Mutations in an antibody Fv modelled against a Patescibacteria cupin

The starting design was an antibody Fv, with heavy and light variable domains, set against a cupin from the Patescibacteria group. Nothing was measured in the lab: every structure and every effect came from computational prediction. Residues are numbered sequentially along each chain, not by an antibody scheme.

Target sequence (possibly one domain of the protein): MVVMPNTIIKPWGFEIKLTDDSLPYSGKIAFTKAGHRWSLQSHDQKTETITLLSGQAKFTLGQDTNEMKPNIGYTVLPNTIHRFEAISDCVTVEIATPEIGTTTRLQDDFNRPSETETIRNSPNRGWNNLNE

Starting design: VH: DVQLQESGPSLVKPSQTLSLTCSVTGDSIKWRFGSWIRKFPGNRLEYMGFVSHSNETYYNPSLKSRISITRDTSKNQYYLDLNSVTTEDTATYYCANGGMKYWGQGTLVTVSA VL: DIVLTQSPATLSVTPGNSVSLSCRASQSISNALHWYQQKSHESPRLLIKYASKLESGIPSRFSGSGSGTDFTLSINSVETEDFGMYFCQQSKGFLTTFGGGTKLEIK

This is the structural model for those sequences.
Amino acid sequence: MVVMPNTIIKPWGFEIKLTDDSLPYSGKIAFTKAGHRWSLQSHDQKTETITLLSGQAKFTLGQDTNEMKPNIGYTVLPNTIHRFEAISDCVTVEIATPEIGTTTRLQDDFNRPSETETIRNSPNRGWNNLNE
Amino acid sequence: DVQLQESGPSLVKPSQTLSLTCSVTGDSIKWRFGSWIRKFPGNRLEYMGFVSHSNETYYNPSLKSRISITRDTSKNQYYLDLNSVTTEDTATYYCANGGMKYWGQGTLVTVSA
Amino acid sequence: DIVLTQSPATLSVTPGNSVSLSCRASQSISNALHWYQQKSHESPRLLIKYASKLESGIPSRFSGSGSGTDFTLSINSVETEDFGMYFCQQSKGFLTTFGGGTKLEIK
Repeated sequence: MVVMPNTIIKPWGFEIKLTDDSLPYSGKIAFTKAGHRWSLQSHDQKTETITLLSGQAKFTLGQDTNEMKPNIGYTVLPNTIHRFEAISDCVTVEIATPEIGTTTRLQDDFNRPSETETIRNSPNRGWNNLNE
Repeated sequence: DVQLQESGPSLVKPSQTLSLTCSVTGDSIKWRFGSWIRKFPGNRLEYMGFVSHSNETYYNPSLKSRISITRDTSKNQYYLDLNSVTTEDTATYYCANGGMKYWGQGTLVTVSA
Repeated sequence: DIVLTQSPATLSVTPGNSVSLSCRASQSISNALHWYQQKSHESPRLLIKYASKLESGIPSRFSGSGSGTDFTLSINSVETEDFGMYFCQQSKGFLTTFGGGTKLEIK
């Protein structure tokens, strides 16, 4: 059976979730608007690999930031500081372990709270829909 | 080759502010976090905090509002200010960047009346 | 706070022998454990990241293992330049802490 995509609106753009929550893995496509960036964050349990499909971006992995090379897998292990920053409009793919645990945000341009299980399962995922 | 060098006073009186500079050569700090770490007498290391490539900071809660870490990319420098020092702040102070791969030589700061 | 306990505090070894140094975390830190060497009058040098990843330029006689709470740094065939202090450091989340250190000295 084909899994219908689920679009998740974010203040920096949107995600298309490719996998349902019953699978032992997660896949997403993210669309990030130029000049926007994700939180400076870490995950306590999640492992993810992010690749840039199109656009120009910077990626913080650990305590270093570099221009992101397209079509290269950037693997974020649990407890690793990371941030995606779009220079132009960007498309990324994310492959990950299931969405579990806590995402701690050191800084977020949109003042979203850290993401716990409660927040992840709430309407708007702890942020208001920005009229964009 | 990346080099870091701490500079500042070697003696500070109690209740004053300790101010240190970290000068970096061989690479730009624009894309790097900068960290400060200190080593107490008796070889105990304490991570003090960092400033990110976009000026976000994180500080060890034990230092709370006494600490400030800043940077100046045009001078390629990191800075540490530690307010209201006591003799317990006597330590060798290190700066580091690149995920703490590159460390300065360290500077001994003694807090004494 | 995550406490890292290193043992032994001092380890005496004859050059040519192999040693293992222990670091134990008070709670699980996954693989977020790093090892540093500090010789007298020098700054710390990063040896191992993420429990087992050897840093560029570090001799292959150094290796790391472990996950969760129990971690080991191994030095195969200790050389005279290896004597000094060894620290573990954890990087879970944004707050990092260091272990108390193990002094490796000549027997």

Heavy CDR-H1 lay along the target's Gln63 to Thr65 stretch. Heavy Trp31 and Phe33 made backbone hydrogen bonds to target Thr65 and Gln63, respectively, and heavy Arg32 formed a salt bridge with target Asp64. In CDR-H2, heavy His53 hydrogen-bonded to target Thr65 and Glu85, while heavy Glu56 paired with target Arg37 and Arg83. Heavy Phe33, Phe50 and Tyr58 and light Phe94 gathered over a hydrophobic patch around target Ile81 and Leu106. Light Lys92 rested against target Asn79.

Variant 1. Tyrosine in place of heavy Phe50 scored below the starting design. The phenylalanine, in CDR-H2, had rested on target Ile81 and Leu106, and with tyrosine the model gave no reliable binding arrangement. The added hydroxyl may have lacked room or a hydrogen-bond partner among these nonpolar side chains. Phe50 was kept.

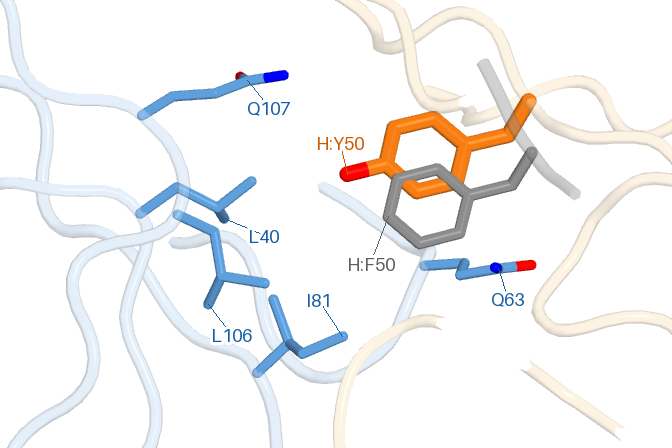
Tyrosine in place of heavy Phe50 near target Ile81 and Leu106, with the old side chain gray, the new one orange and target residues blue. These views use one predicted model apiece and draw its polar contacts as dashes; the text counts only contacts that most of the models share.

Variant 2. With threonine in place of light Ser30, the modelled interface improved. The CDR-L1 serine had only grazed target Pro78 and Asn79, whereas threonine hydrogen-bonded to Asn79. Threonine keeps the hydroxyl and adds a methyl branch, which may have held the hydroxyl in a useful orientation toward this target loop. The variant became the current lead.

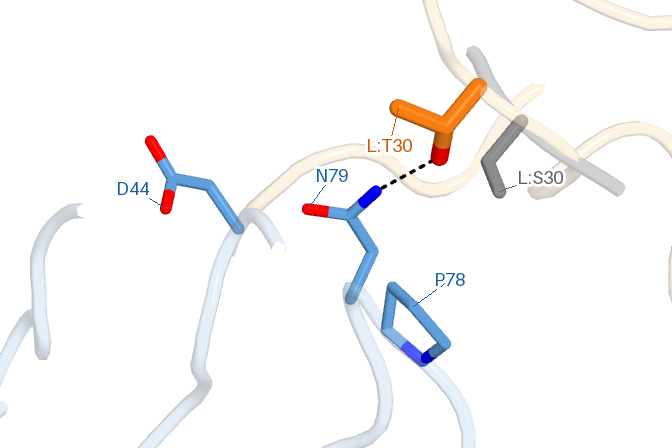
Threonine in place of light Ser30, with target Asp44, Pro78 and Asn79.

Variant 3. Leucine in place of heavy Ser35 was predicted to be very harmful. This CDR-H1 serine had hydrogen-bonded to target Gln63, and the leucine variant could not be placed on the target with confidence. Leucine's side chain cannot make that bond and is much larger, so lost polarity, crowding or both could have been responsible. Ser35 stayed.

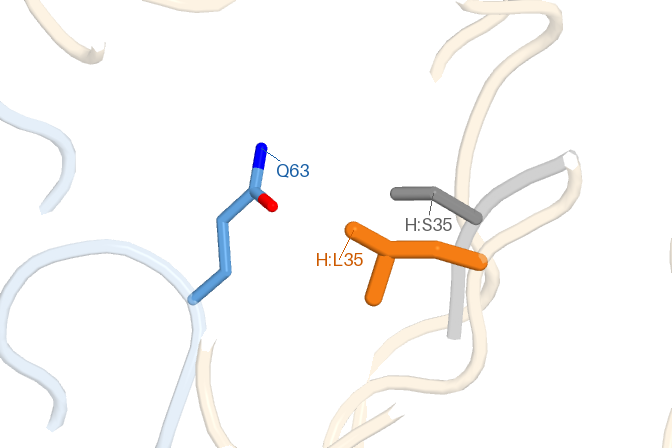
Leucine in place of heavy Ser35, with target Gln63.

Variant 4. Serine in place of light Phe94 scored far below the current lead. From CDR-L3, the phenylalanine had spread across target Gln41, Ile81, Thr104 and Leu106. No dependable complex emerged with serine, whose short polar side chain probably left much of that surface uncovered. The mutation was dropped.

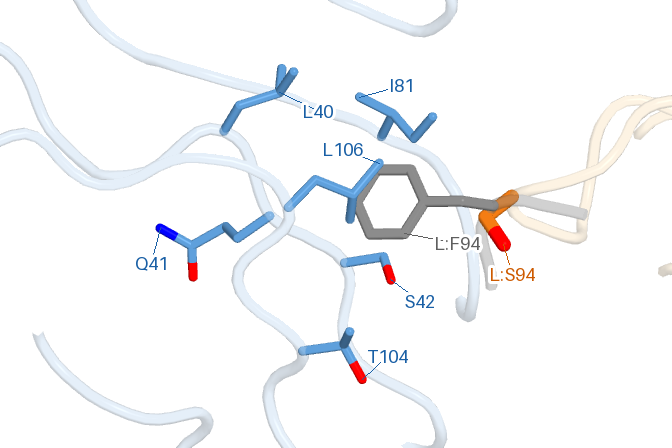
Serine in place of light Phe94, with target Gln41, Ile81, Thr104 and Leu106.

Variant 5. The modelled interface deteriorated sharply with isoleucine in place of light Phe94. Isoleucine preserved the nonpolar character of the ring that had covered target Ile81 and Leu106, yet its placement on the target was uncertain. Hydrophobicity alone seemed insufficient, perhaps because a shorter side chain, branched near the backbone, could not span the same surface. The current lead was unchanged.

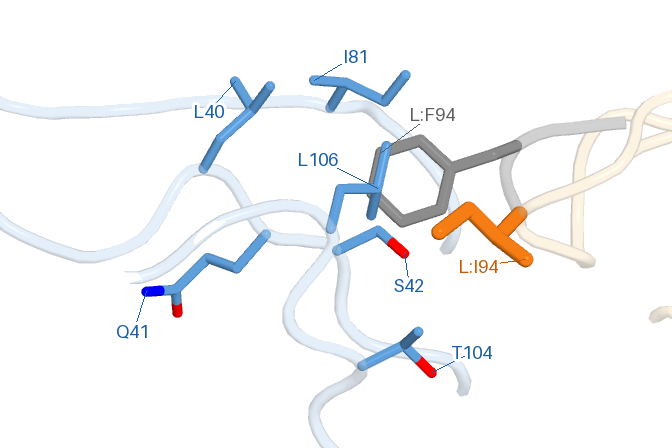
Isoleucine in place of light Phe94, with target Gln41, Ile81, Thr104 and Leu106.

Variant 6. Isoleucine in place of light Thr30 was predicted to be harmful. Threonine had hydrogen-bonded to target Asn79, and with isoleucine the model settled on no trustworthy arrangement. Both residues branch at the beta carbon, but only threonine has a hydroxyl. Taken with the earlier serine, this suggested that the position benefited from having the hydroxyl and the branch together. Thr30 was retained.

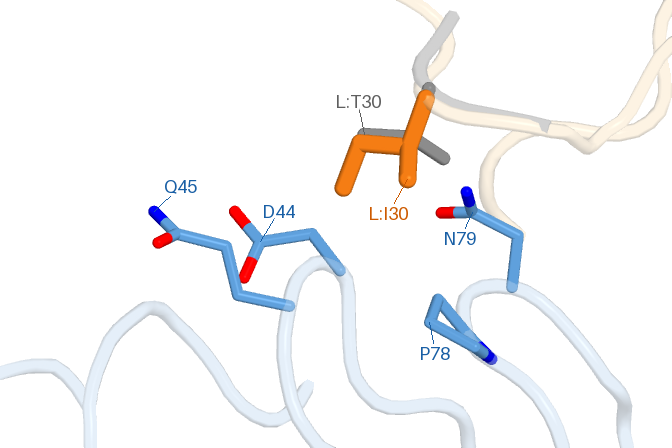
Isoleucine in place of light Thr30, with target Asp44, Gln45, Pro78 and Asn79.

Variant 7. Glutamate in place of heavy Phe33 fell far below the current lead. The CDR-H1 phenylalanine had nestled against target Leu40, Thr60, Gln63 and Ile81 while its backbone bonded to that of Gln63. The glutamate variant had no reliable fit. Burying a carboxylate beside leucine and isoleucine is costly, and losing the ring probably added to the penalty. Phe33 stayed.

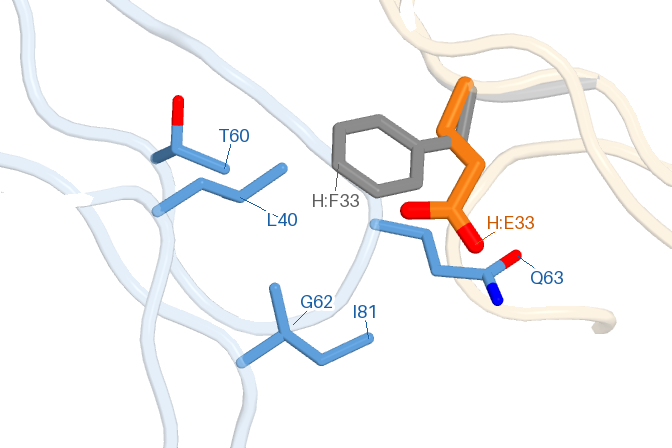
Glutamate in place of heavy Phe33, laid onto the earlier design's pose, with target Leu40, Thr60, Gln63 and Ile81.

Variant 8. Tyrosine in place of light Gly93 made the modelled interface deteriorate greatly. The glycine, in CDR-L3, had only brushed target Ser42 and Asn79, and the tyrosine variant could not be positioned with confidence. Such faint contact evidently did not guarantee spare room. The ring may have crowded the target, or the loop may have needed glycine's backbone freedom to present neighbouring light Phe94. Gly93 was kept.

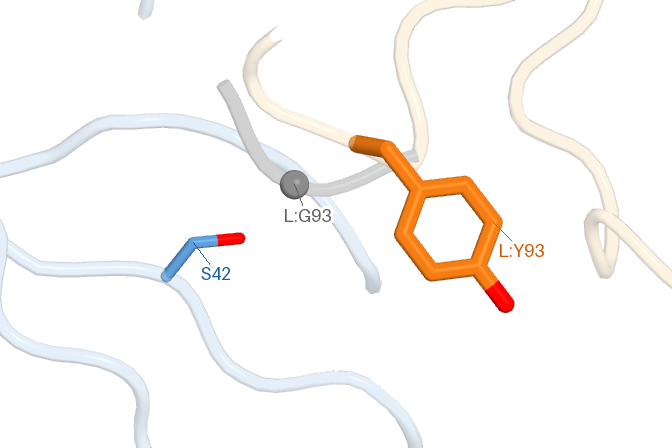
Tyrosine in place of light Gly93, laid onto the earlier design's pose, with target Ser42.

Variant 9. Leucine in place of light Phe94 was predicted to be strongly harmful. Where the ring had covered target Gln41, Ile81, Thr104 and Leu106, leucine yielded no convincing complex. Leucine branches farther from the backbone than isoleucine does, so the branch point was unlikely to be the whole problem. The serine, isoleucine and leucine results together pointed to a need for the breadth of a flat aromatic ring, and Phe94 remained.

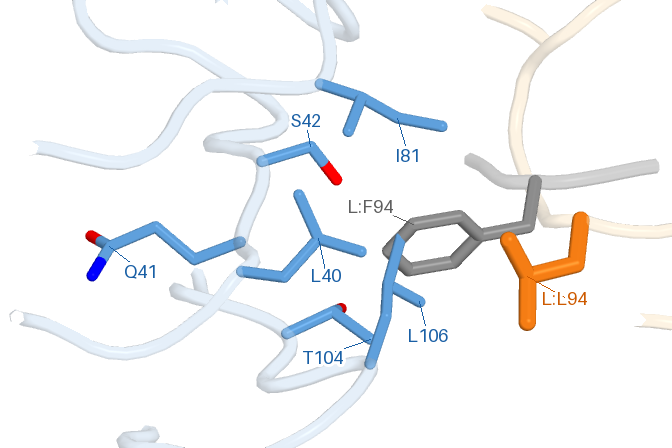
Leucine in place of light Phe94, with target Gln41, Ile81, Thr104 and Leu106.

Variant 10. Arginine in place of heavy Gly98 scored above the current lead. The CDR-H3 glycine had scarcely reached target Asp64, whereas arginine lay against it and formed a salt bridge. Elsewhere, heavy Gly99 gained a backbone hydrogen bond to target Gln63 and light Phe94 reached target Ser42, although heavy Arg32 lost its packing against Asp64. A long, positive side chain suits an accessible carboxylate, and that pairing plausibly drove the gain. The variant became the current lead.

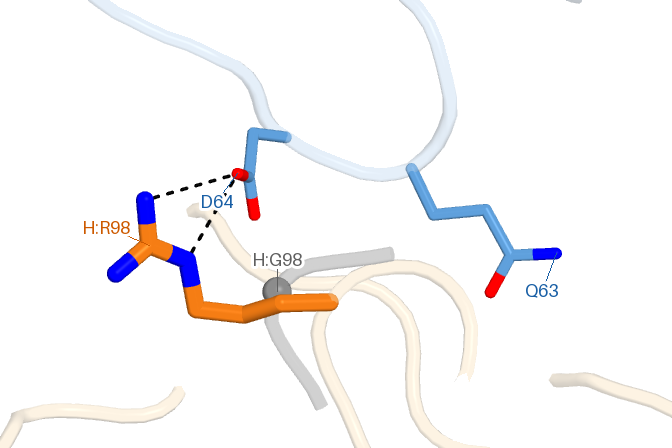
Arginine in place of heavy Gly98, with target Gln63 and Asp64.

Variant 11. Serine in place of light Leu95 was predicted to be helpful. Neither residue made steady contact with the target from this CDR-L3 position, so direct contacts did not explain the result. Light Thr30 gained packing against target Pro78 and light Phe94 against target Leu40, while light Tyr50 lost contact with target Leu77. The smaller residue may have let the light-chain loops settle differently. Ser95 was carried forward.

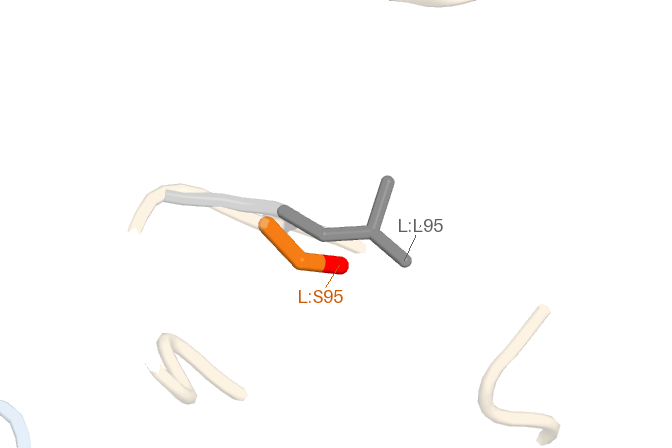
Serine in place of light Leu95, with no target residue close enough to be drawn.

Variant 12. The modelled interface improved with threonine in place of heavy His53. The CDR-H2 histidine had hydrogen-bonded to target Thr65 and Glu85 and pressed against Thr65. Threonine kept both interactions with Thr65 but gave up Glu85. Heavy Trp31 also lost contact with target Glu67, and heavy Gly99 lost its backbone bond to target Gln63. These losses did not account for a gain, though a compact polar side chain may have fitted more easily beside the target strand. This variant became the current lead.

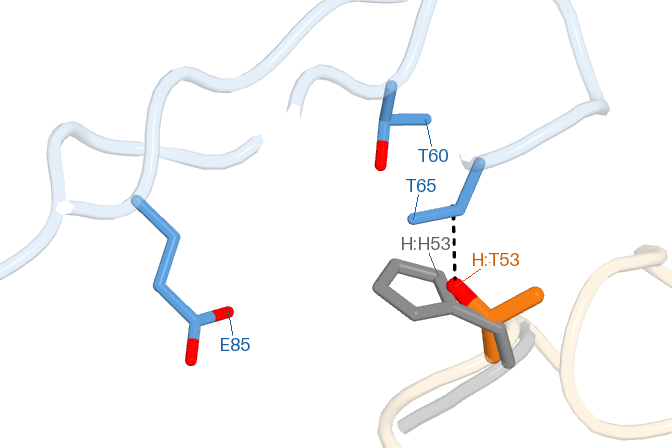
Threonine in place of heavy His53, with target Thr60, Thr65 and Glu85.

Variant 13. Methionine in place of heavy Thr57 scored about level with the current lead. Both side chains made only glancing contact with target Leu106. The extra nonpolar length found no new partner, suggesting that this CDR-H2 position lay at the margin of the interface. Thr57 was kept.

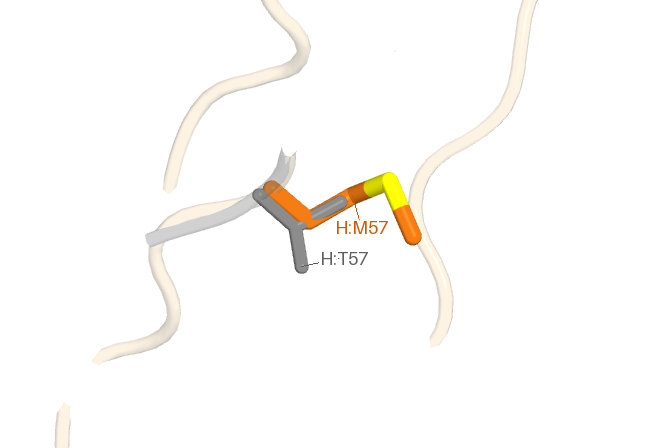
Methionine in place of heavy Thr57, with no target residue close enough to be drawn.

Variant 14. With histidine in place of heavy Phe33, the design scored far below the current lead. Phenylalanine had sat against target Thr60, Gln63 and Ile81, with a backbone bond to Gln63, and histidine left the binding arrangement uncertain. Its ring is smaller and more polar, so the result, like that for glutamate, suggested a site that favored a nonpolar occupant. The mutation was discarded.

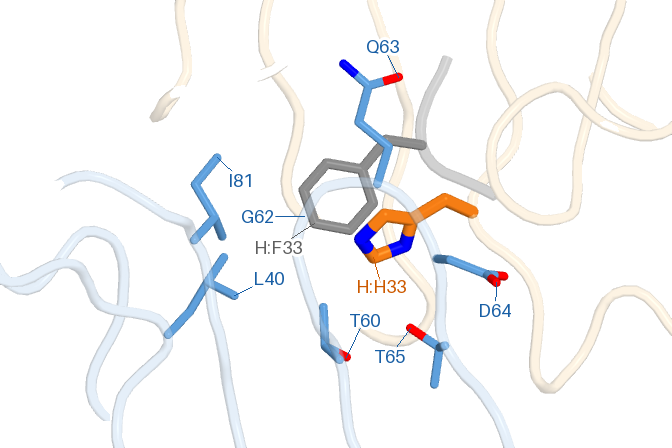
Histidine in place of heavy Phe33, with target Leu40, Thr60, Gln63 and Ile81.

Variant 15. Tyrosine in place of heavy Phe33 was predicted to do considerable harm. It kept the packing against target Thr60, Gln63 and Ile81 and the backbone bond to Gln63, so the contacts offered no explanation. One possibility was that the hydroxyl was buried without a partner. That would fit glutamate and histidine, which also brought polar atoms into this site. Phe33 was retained.

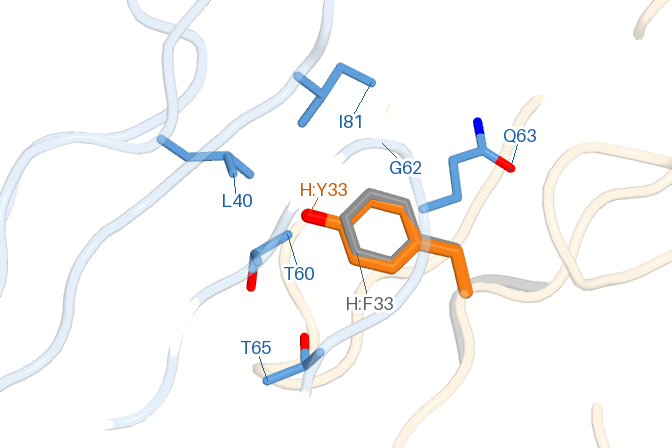
Tyrosine in place of heavy Phe33, with target Leu40, Thr60, Gln63 and Ile81.

Variant 16. Lysine in place of heavy Phe50 caused a large deterioration in the modelled interface. The ring's packing against target Ile81 and Leu106 gave way to faint contact with target Gln63 and Ile81. Light Lys92 lost its contact with target Asn79 and light Phe94 with target Ser42, although heavy Arg32 regained packing against target Asp64. A flexible, charged chain probably covered the hydrophobic patch poorly. As with tyrosine, a polar group appeared unwelcome here, and Phe50 stayed.

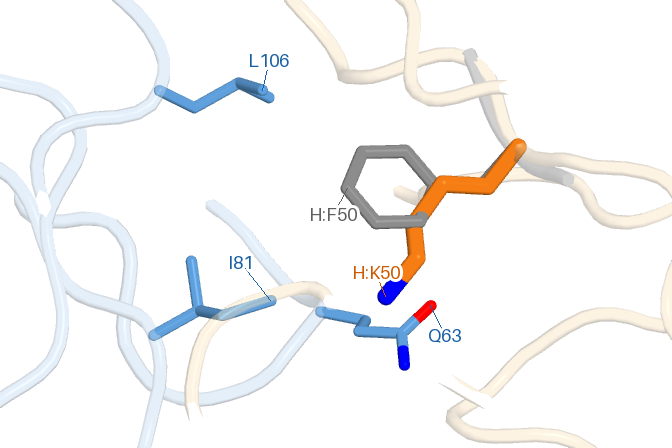
Lysine in place of heavy Phe50, with target Gln63, Ile81 and Leu106.

Variant 17. Tyrosine in place of heavy Gly99 was predicted to be harmless but no real help. The CDR-H3 glycine had just skimmed target Gln63, while tyrosine packed against it and made a backbone hydrogen bond. There seemed to be room for a ring, but the added contacts brought no clear advantage. Gly99 was kept.

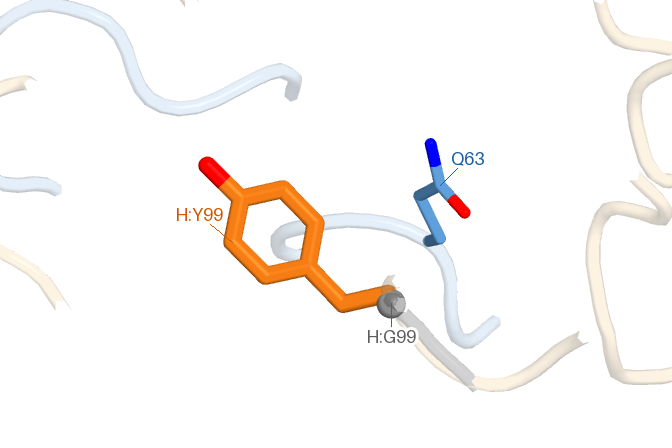
Tyrosine in place of heavy Gly99, with target Gln63.

The best design overall was variant 12, which carried light Thr30, light Ser95, heavy Thr53 and heavy Arg98. It scored far above the starting design, and its interface was predicted with confidence.

Final design: VH: DVQLQESGPSLVKPSQTLSLTCSVTGDSIKWRFGSWIRKFPGNRLEYMGFVSTSNETYYNPSLKSRISITRDTSKNQYYLDLNSVTTEDTATYYCANRGMKYWGQGTLVTVSA VL: DIVLTQSPATLSVTPGNSVSLSCRASQSITNALHWYQQKSHESPRLLIKYASKLESGIPSRFSGSGSGTDFTLSINSVETEDFGMYFCQQSKGFSTTFGGGTKLEIK

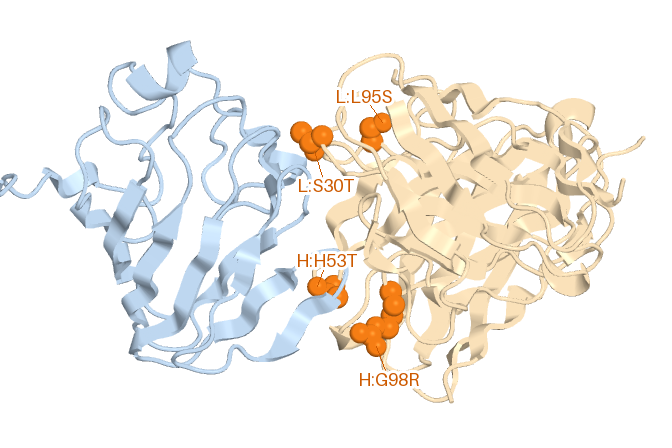
The whole final complex, with the target pale blue, the binder pale orange and side chains that differ from the start as orange spheres.

For this target, the predictions favored a core of phenylalanines at heavy 33, heavy 50 and light 94, all meeting target Ile81, with the latter two also covering target Leu106. Every replacement tried there was harmful: polar or charged residues, including tyrosine, at the heavy positions, and serine or aliphatic residues at light 94.

Around that core, they favored well-matched polar side chains: arginine at heavy 98 for target Asp64, threonine at light 30 for target Asn79, threonine at heavy 53 for target Thr65, and serine at heavy 35 for target Gln63. Serine was also preferred to leucine at light 95, apparently indirectly. The backbone bonds of heavy Trp31 and Phe33 and the salt bridges of heavy Arg32 and Glu56 persisted in the final model, although their contributions were not isolated.

The predictions argued against bulk at heavy 35 or light 93 and against losing the hydroxyl at light 30, while larger side chains at heavy 57 and 99 offered no clear benefit.